The target is a SnoaL-like domain-containing protein from Alphaproteobacteria.

Target sequence: MTVKLPQPLVDYFAAKNRHDIDGMLIPFSPHATVRDEGKTHQGAVAIRDWMEATTRKYRVTVEVADATADGNAWRVAGIVSGNFPGSPATLHYNFTLADEGITRLDIGA

Starting nanobody, numbered sequentially along the chain: QLQLVESGGGLVQAGGSMRLSCAASRNVAGWFVGWHRQAPGKQRELVAKIFYEATNYADSVKGRFTISRDNTKNTVYLQMNSLKVEDTAVYYCAAFDIVSSTTYWGQGTQVTVSS

The two are predicted to dock like this:
Amino acid sequence: MTVKLPQPLVDYFAAKNRHDIDGMLIPFSPHATVRDEGKTHQGAVAIRDWMEATTRKYRVTVEVADATADGNAWRVAGIVSGNFPGSPATLHYNFTLADEGITRLDIGA
Amino acid sequence: QLQLVESGGGLVQAGGSMRLSCAASRNVAGWFVGWHRQAPGKQRELVAKIFYEATNYADSVKGRFTISRDNTKNTVYLQMNSLKVEDTAVYYCAAFDIVSSTTYWGQGTQVTVSS
Repeated sequence: MTVKLPQPLVDYFAAKNRHDIDGMLIPFSPHATVRDEGKTHQGAVAIRDWMEATTRKYRVTVEVADATADGNAWRVAGIVSGNFPGSPATLHYNFTLADEGITRLDIGA
Repeated sequence: QLQLVESGGGLVQAGGSMRLSCAASRNVAGWFVGWHRQAPGKQRELVAKIFYEATNYADSVKGRFTISRDNTKNTVYLQMNSLKVEDTAVYYCAAFDIVSSTTYWGQGTQVTVSS
């Protein structure tokens, strides 16, 4: 059964699985905020740097296992494989969407 | 400062094609550049955006519209195919400088799709 995601999220995960940094960034609002590993990344420059660093460090791929929506908020459970102890692991990607794209992403366990 | 000038709008029959151009007064190669549209009585909405070679499209236009750029001319294009009456709107070019966090808008160009 295929989980139906909004197109910006489909594009984000597809680009992430290709390790395509510009492809991962384009679905985001340039004013977006990302929180990951206890750190906050605000705006396009900081988010791009975060994407480059985490992709280089972990080389992750993600299989979307579940997604739920509540208005513009989307909670996505992903089975994440990569260069980290305990791979694969389930992580939760909490997105907020608006017309201009993803405005917020919080990643946690 | 950045100036954006849209061109290429006009009247076209449904099912037809049209190409919009957005000429920038300076190099925007490292900027987000996009097309937005505003139909009568509706809010402005994103149609397509480009960042380097990456592109993104609204669901309503995916497969019909293509955004592209020619950096030697500082110009971004919107190729619109299989036009529908509901594509009728004023189309605006916007450019966002990720370093300064500043957005610039063109004055818009009218696209009217008739049945």

All structures and binding effects described here are computed rather than measured.

## F32Y/F51W

Problem: After F32Y/F51W, how well is the nanobody predicted to bind?

Solution: Probably less well than the starting design, which remains the template, the best design so far. Its F32 (CDR1) and F51 (CDR2) both rest on the target's helical L25 and I26, and F51 also meets target D22. The mutations add bulk and polar groups there, but the variant has no reliable pose, and neither can be blamed alone.

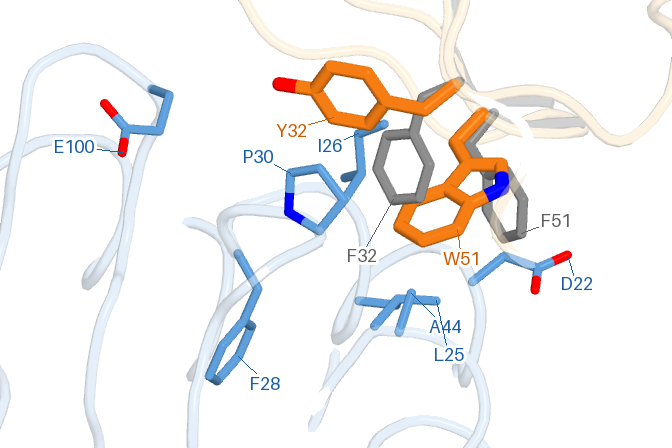
F32Y/F51W laid onto the earlier pose, with old side chains gray, new ones orange and target residues, including D22, L25 and I26, blue. Throughout, dashed lines are the polar contacts of just the one model drawn; the text counts only contacts that most of the models share.

## Y52K

Problem: Is predicted binding preserved in the Y52K variant?

Solution: No, it is reduced. Y52 in CDR2 lies against target D22. Lysine could in principle pair with that aspartate, but no dependable pose emerges, which suggests that the ring's packing is worth more than an opposite charge.

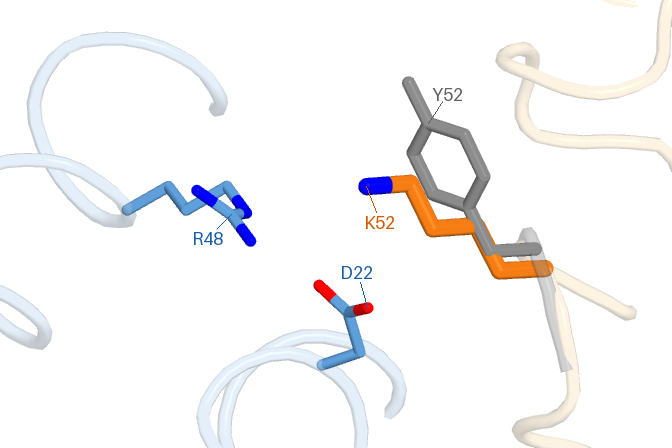
Y52K beside target D22 and R48.

## A54I

Problem: How does A54I compare with the template in computed affinity?

Solution: It falls far short. A54 in CDR2 sits against target D22 and I26. The variant cannot be placed with confidence, perhaps because a branched side chain is too large for a space that suits a methyl group.

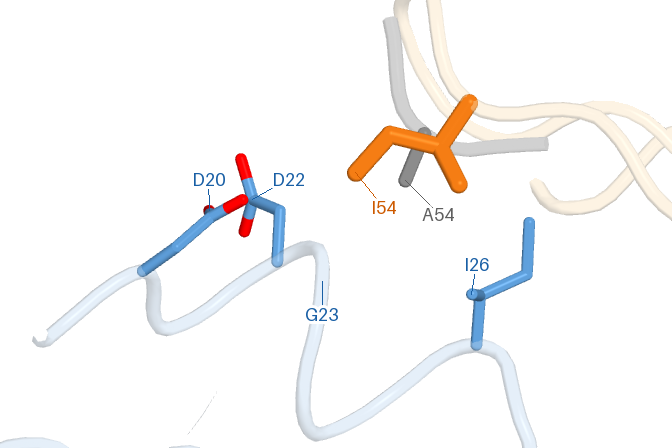
A54I near target D20, D22, G23 and I26.

## F51V

Problem: Does F51V improve modelled recognition of the target?

Solution: No, recognition worsens. The template's F51 ring spans target D22, L25 and I26. Valine is probably too short to cover that surface, although the variant's pose is uncertain.

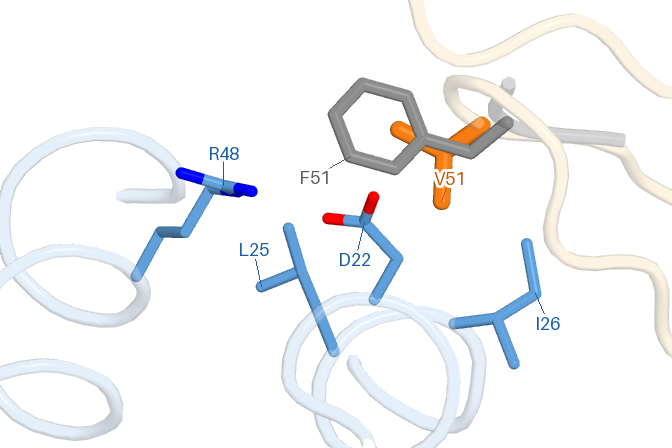
F51V with target D22, L25, I26 and R48.

## F51Y/N56A

Problem: Relative to the template, is F51Y/N56A predicted to bind more tightly or more loosely?

Solution: Far more tightly, and it becomes the template. Y51 keeps the phenylalanine's contacts and adds a hydrogen bond to target R48. Further along CDR2, A56 gives up the asparagine's hydrogen bond to target D11 but stays against target I26. The gain may come from the new bond, from a small nonpolar neighbour for I26, or from both.

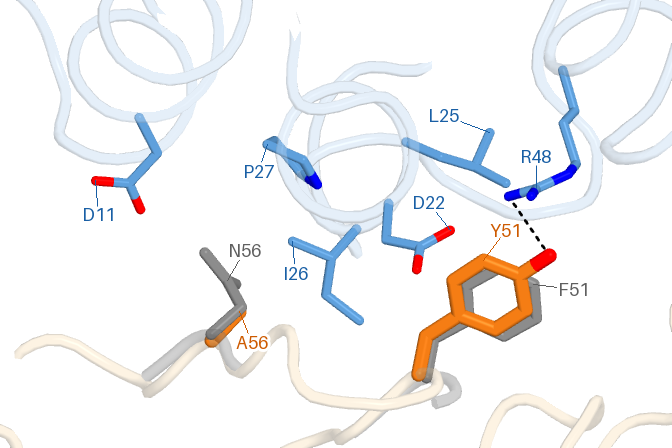
F51Y/N56A with target residues including D11, I26 and R48.

## Y51M/A56L

Problem: After Y51M/A56L, how well is the nanobody expected to bind?

Solution: Probably far less well. M51 retains target D22 and L25 but loses I26 and the bond to R48, while binder Y52 leaves D22. L56 reaches target P8 and P27 as well as I26, yet this wider contact does not rescue the pair.

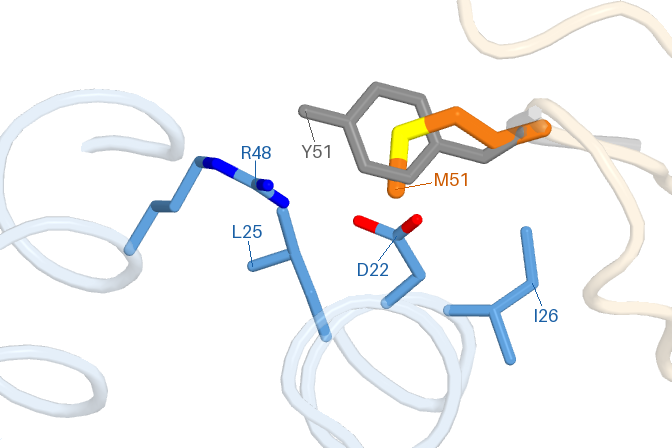
Y51M beside target D22, L25, I26 and R48.

## F32S/T55F

Problem: Is computed binding preserved in F32S/T55F?

Solution: No, it is greatly reduced. Serine removes the ring that covers target L25 and I26, and phenylalanine adds bulk in CDR2 where T55 only grazes I26. Without a trustworthy pose, the cause stays open.

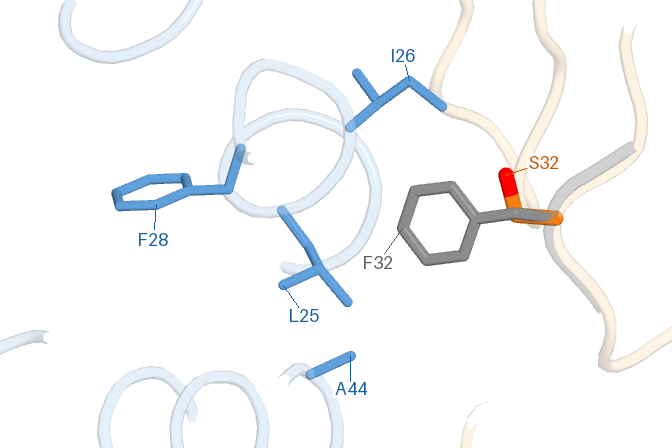
F32S laid onto the earlier pose, near target L25, I26, F28 and A44.

## F32L/K49I

Problem: How does the predicted affinity of F32L/K49I compare with the template's?

Solution: It is far lower. K49 in CDR2 lies against target I26 and hydrogen-bonds to the backbone of target I26, F28 and E100. An isoleucine side chain cannot make those bonds. That is a plausible cause, but the pose is unresolved and F32L may contribute.

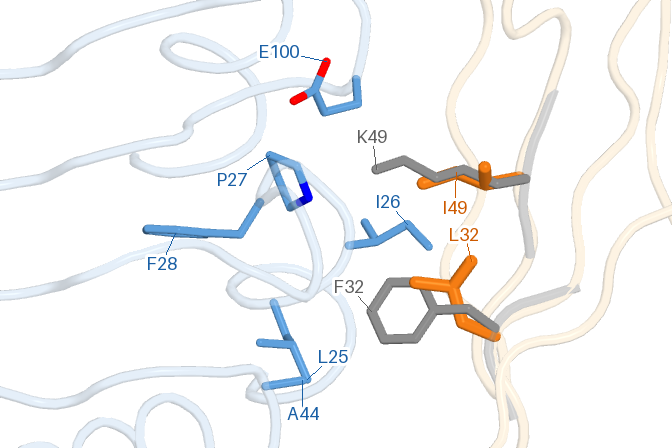
F32L/K49I laid onto the earlier pose, with target residues including I26, F28 and E100.

## I50W/A54H

Problem: Does I50W/A54H confer better predicted recognition?

Solution: No, recognition worsens sharply. In the template's CDR2, I50 skims target I26 and A54 nestles against D22 and I26. The variant adopts a different pose in which neither new residue keeps steady contact with the target, possibly because the larger rings do not fit the original arrangement.

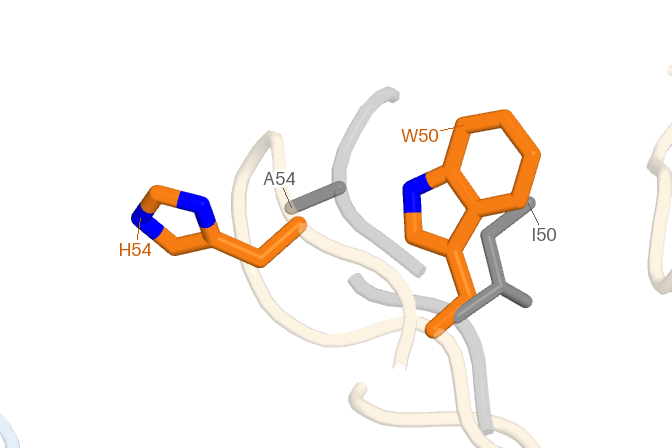
I50W/A54H with the old binder laid onto the new pose and no target residue close enough to draw.

## I98V

Problem: Is I98V modelled as a tighter or a looser binder than the template?

Solution: Looser. I98 in CDR3 contacts the target's helical A44 and V45, and valine does too. The contacts do not explain the loss, though the shorter side chain may fit less snugly.

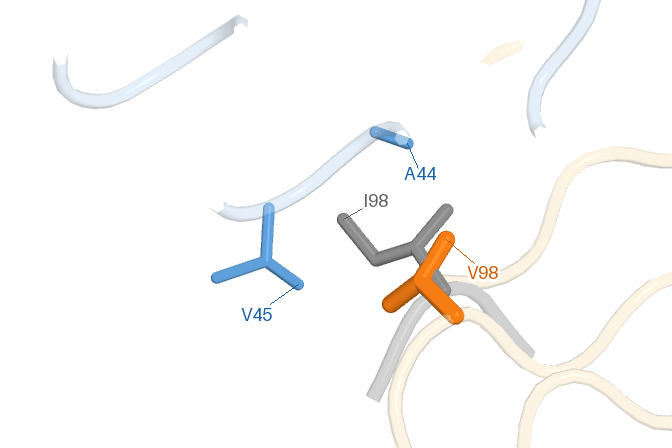
I98V beside target A44 and V45.

## F32Y/A56S

Problem: After F32Y/A56S, what binding is expected?

Solution: Probably much weaker than before. Y32 hydrogen-bonds to the backbone of target L25 in place of packing against it, keeps I26 and reaches P30. S56, however, only brushes target I26, where alanine sits firmly. Either new hydroxyl may be costly to bury on this nonpolar patch.

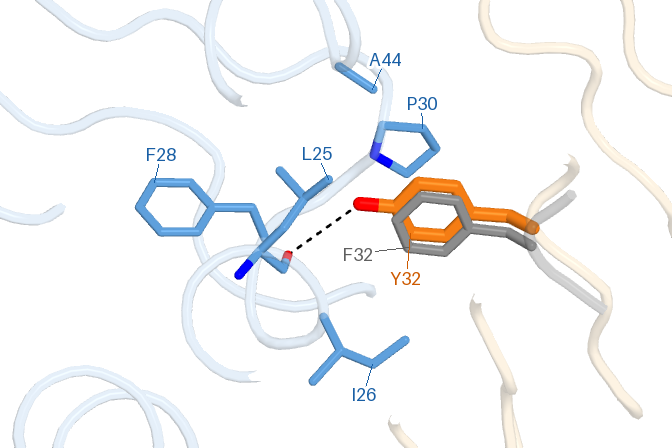
F32Y with target residues including L25, I26 and P30.

## F32M/Y52L

Problem: Does F32M/Y52L preserve predicted binding?

Solution: No, binding is reduced. M32 loses target L25 and scarcely reaches I26, while L52 keeps the tyrosine's contact with target D22. Losing either ring could account for the decline.

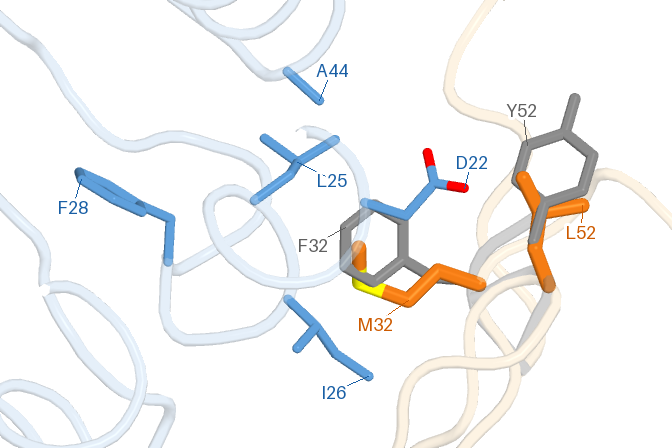
F32M/Y52L with target residues including D22, L25 and I26.

## F96I

Problem: How does F96I compare with the template in modelled affinity?

Solution: It outperforms the template and is carried forward. F96 in CDR3 contacts the target's loop residues P30 and H31. I96 keeps only P30, which binder F32 now reaches too. The smaller side chain may let the binder settle better around the proline.

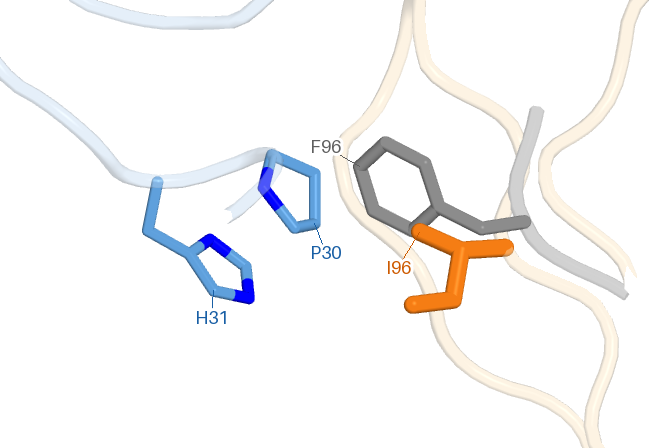
F96I beside target P30 and H31.

## Y51D/Y52N

Problem: Does Y51D/Y52N improve computed recognition?

Solution: No, it becomes far worse. Both template tyrosines lie against target D22, and Y51 also covers L25 and I26. Short polar replacements probably lose that packing, and D51 may repel D22, but there is no reliable pose to confirm this.

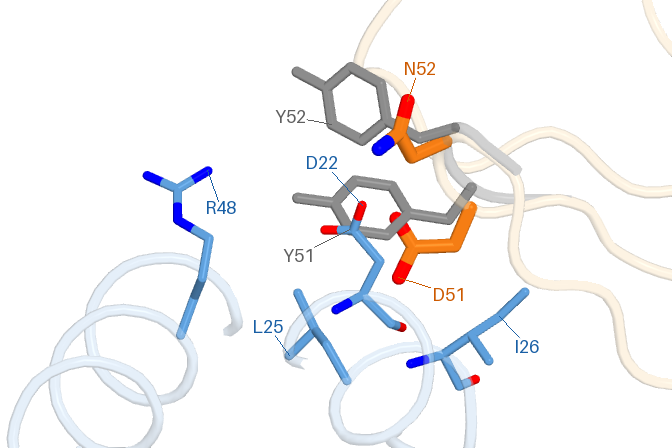
Y51D/Y52N laid onto the earlier pose, near target D22, L25, I26 and R48.

## I96K

Problem: Is I96K predicted to be tighter or looser than the template?

Solution: Far looser. I96 gives target P30 a nonpolar partner, whereas lysine would bring a charge that proline cannot compensate. This may be why no convincing pose is found.

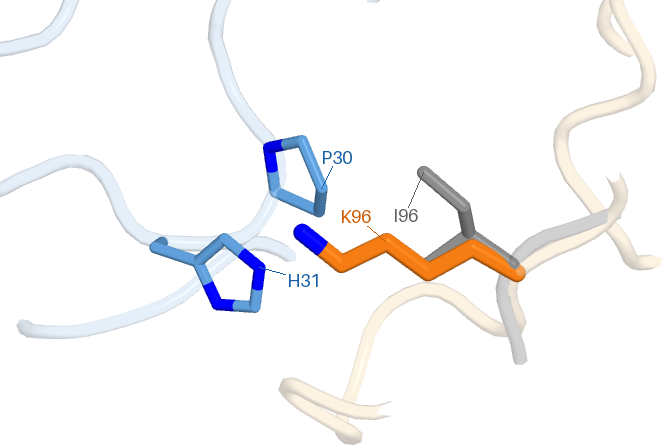
I96K laid onto the earlier pose, near target P30 and H31.

## T55N/I96L

Problem: After T55N/I96L, how well is the nanobody predicted to bind?

Solution: Probably less well. Like the residues they replace, N55 grazes target I26 and L96 rests on target P30. The contacts leave the difference unexplained.

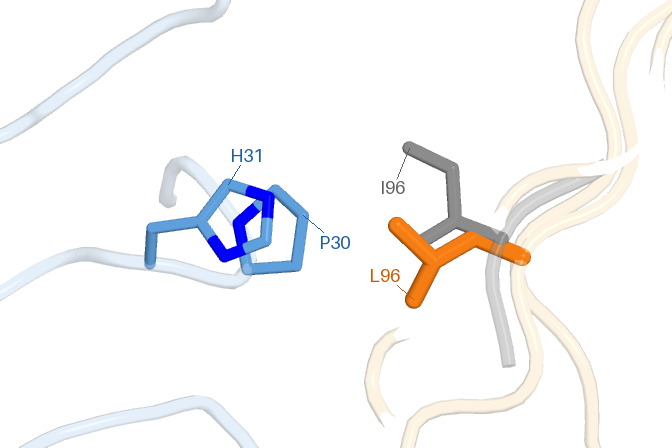
I96L beside target P30 and H31.

## F32I/S101L

Problem: Is modelled binding preserved in F32I/S101L?

Solution: It is preserved and improved, so both mutations are kept. L101 in CDR3 lies against target P30 and H31, which serine hardly reaches. I32 gives up target L25 and I26 and only skims P30, while the binder's framework E45 comes near the like-charged target D99. The new leucine packing may outweigh these apparent costs, but neither mutation is tested alone.

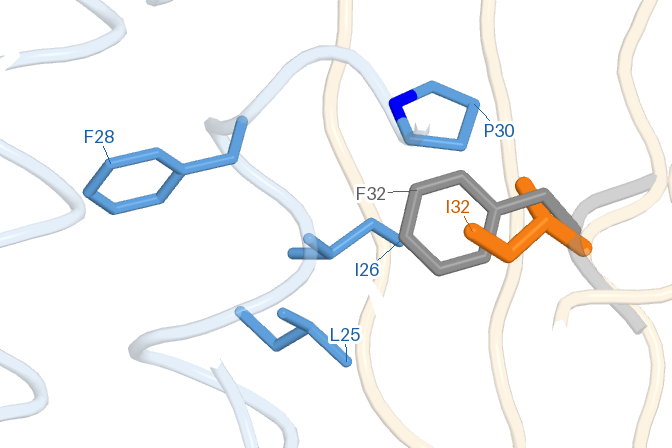
F32I near target L25, I26, F28 and P30.

## What the target wants

The best design overall carries F32I/F51Y/N56A/F96I/S101L and is predicted to bind far better than the start, with a confidently modelled interface.

Final sequence: QLQLVESGGGLVQAGGSMRLSCAASRNVAGWIVGWHRQAPGKQRELVAKIYYEATAYADSVKGRFTISRDNTKNTVYLQMNSLKVEDTAVYYCAAIDIVSLTTYWGQGTQVTVSS

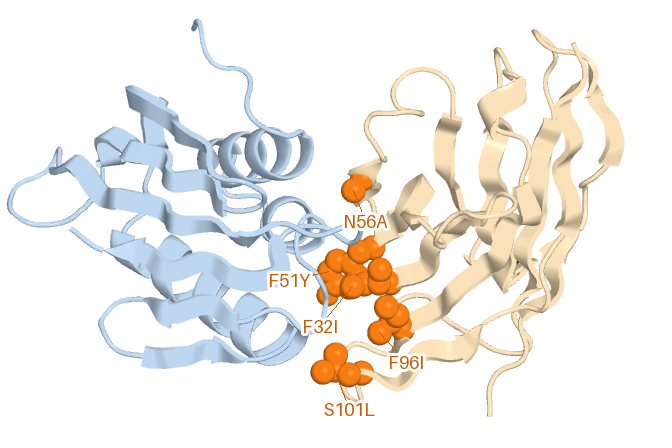
The final complex, with the target pale blue, the binder pale orange and side chains that differ from the start as orange spheres.

The predictions favor a CDR2 that fits closely over target D22, L25 and I26, with tyrosines at binder positions 51 and 52 and small alanines at 54 and 56. Y51's hydrogen bond to target R48 is absent from the final model, so its packing is the more consistent feature. Binder K49 bonds to the target backbone, and framework L46 adds a backbone hydrogen bond to target D99.

In CDR3 they favor aliphatic side chains: I96 on target P30, L101 on P30 and H31, and I98 on A44 and V45. Binder position 32 is never changed alone, but it need not be aromatic when L101 is present.

The predictions disfavor extra bulk at binder position 54, lysine at 52 or 96, and valine at 51 or 98. Variants that remove K49 or put leucine or serine at 56 also fare much worse, though each carries a second mutation that may share the blame.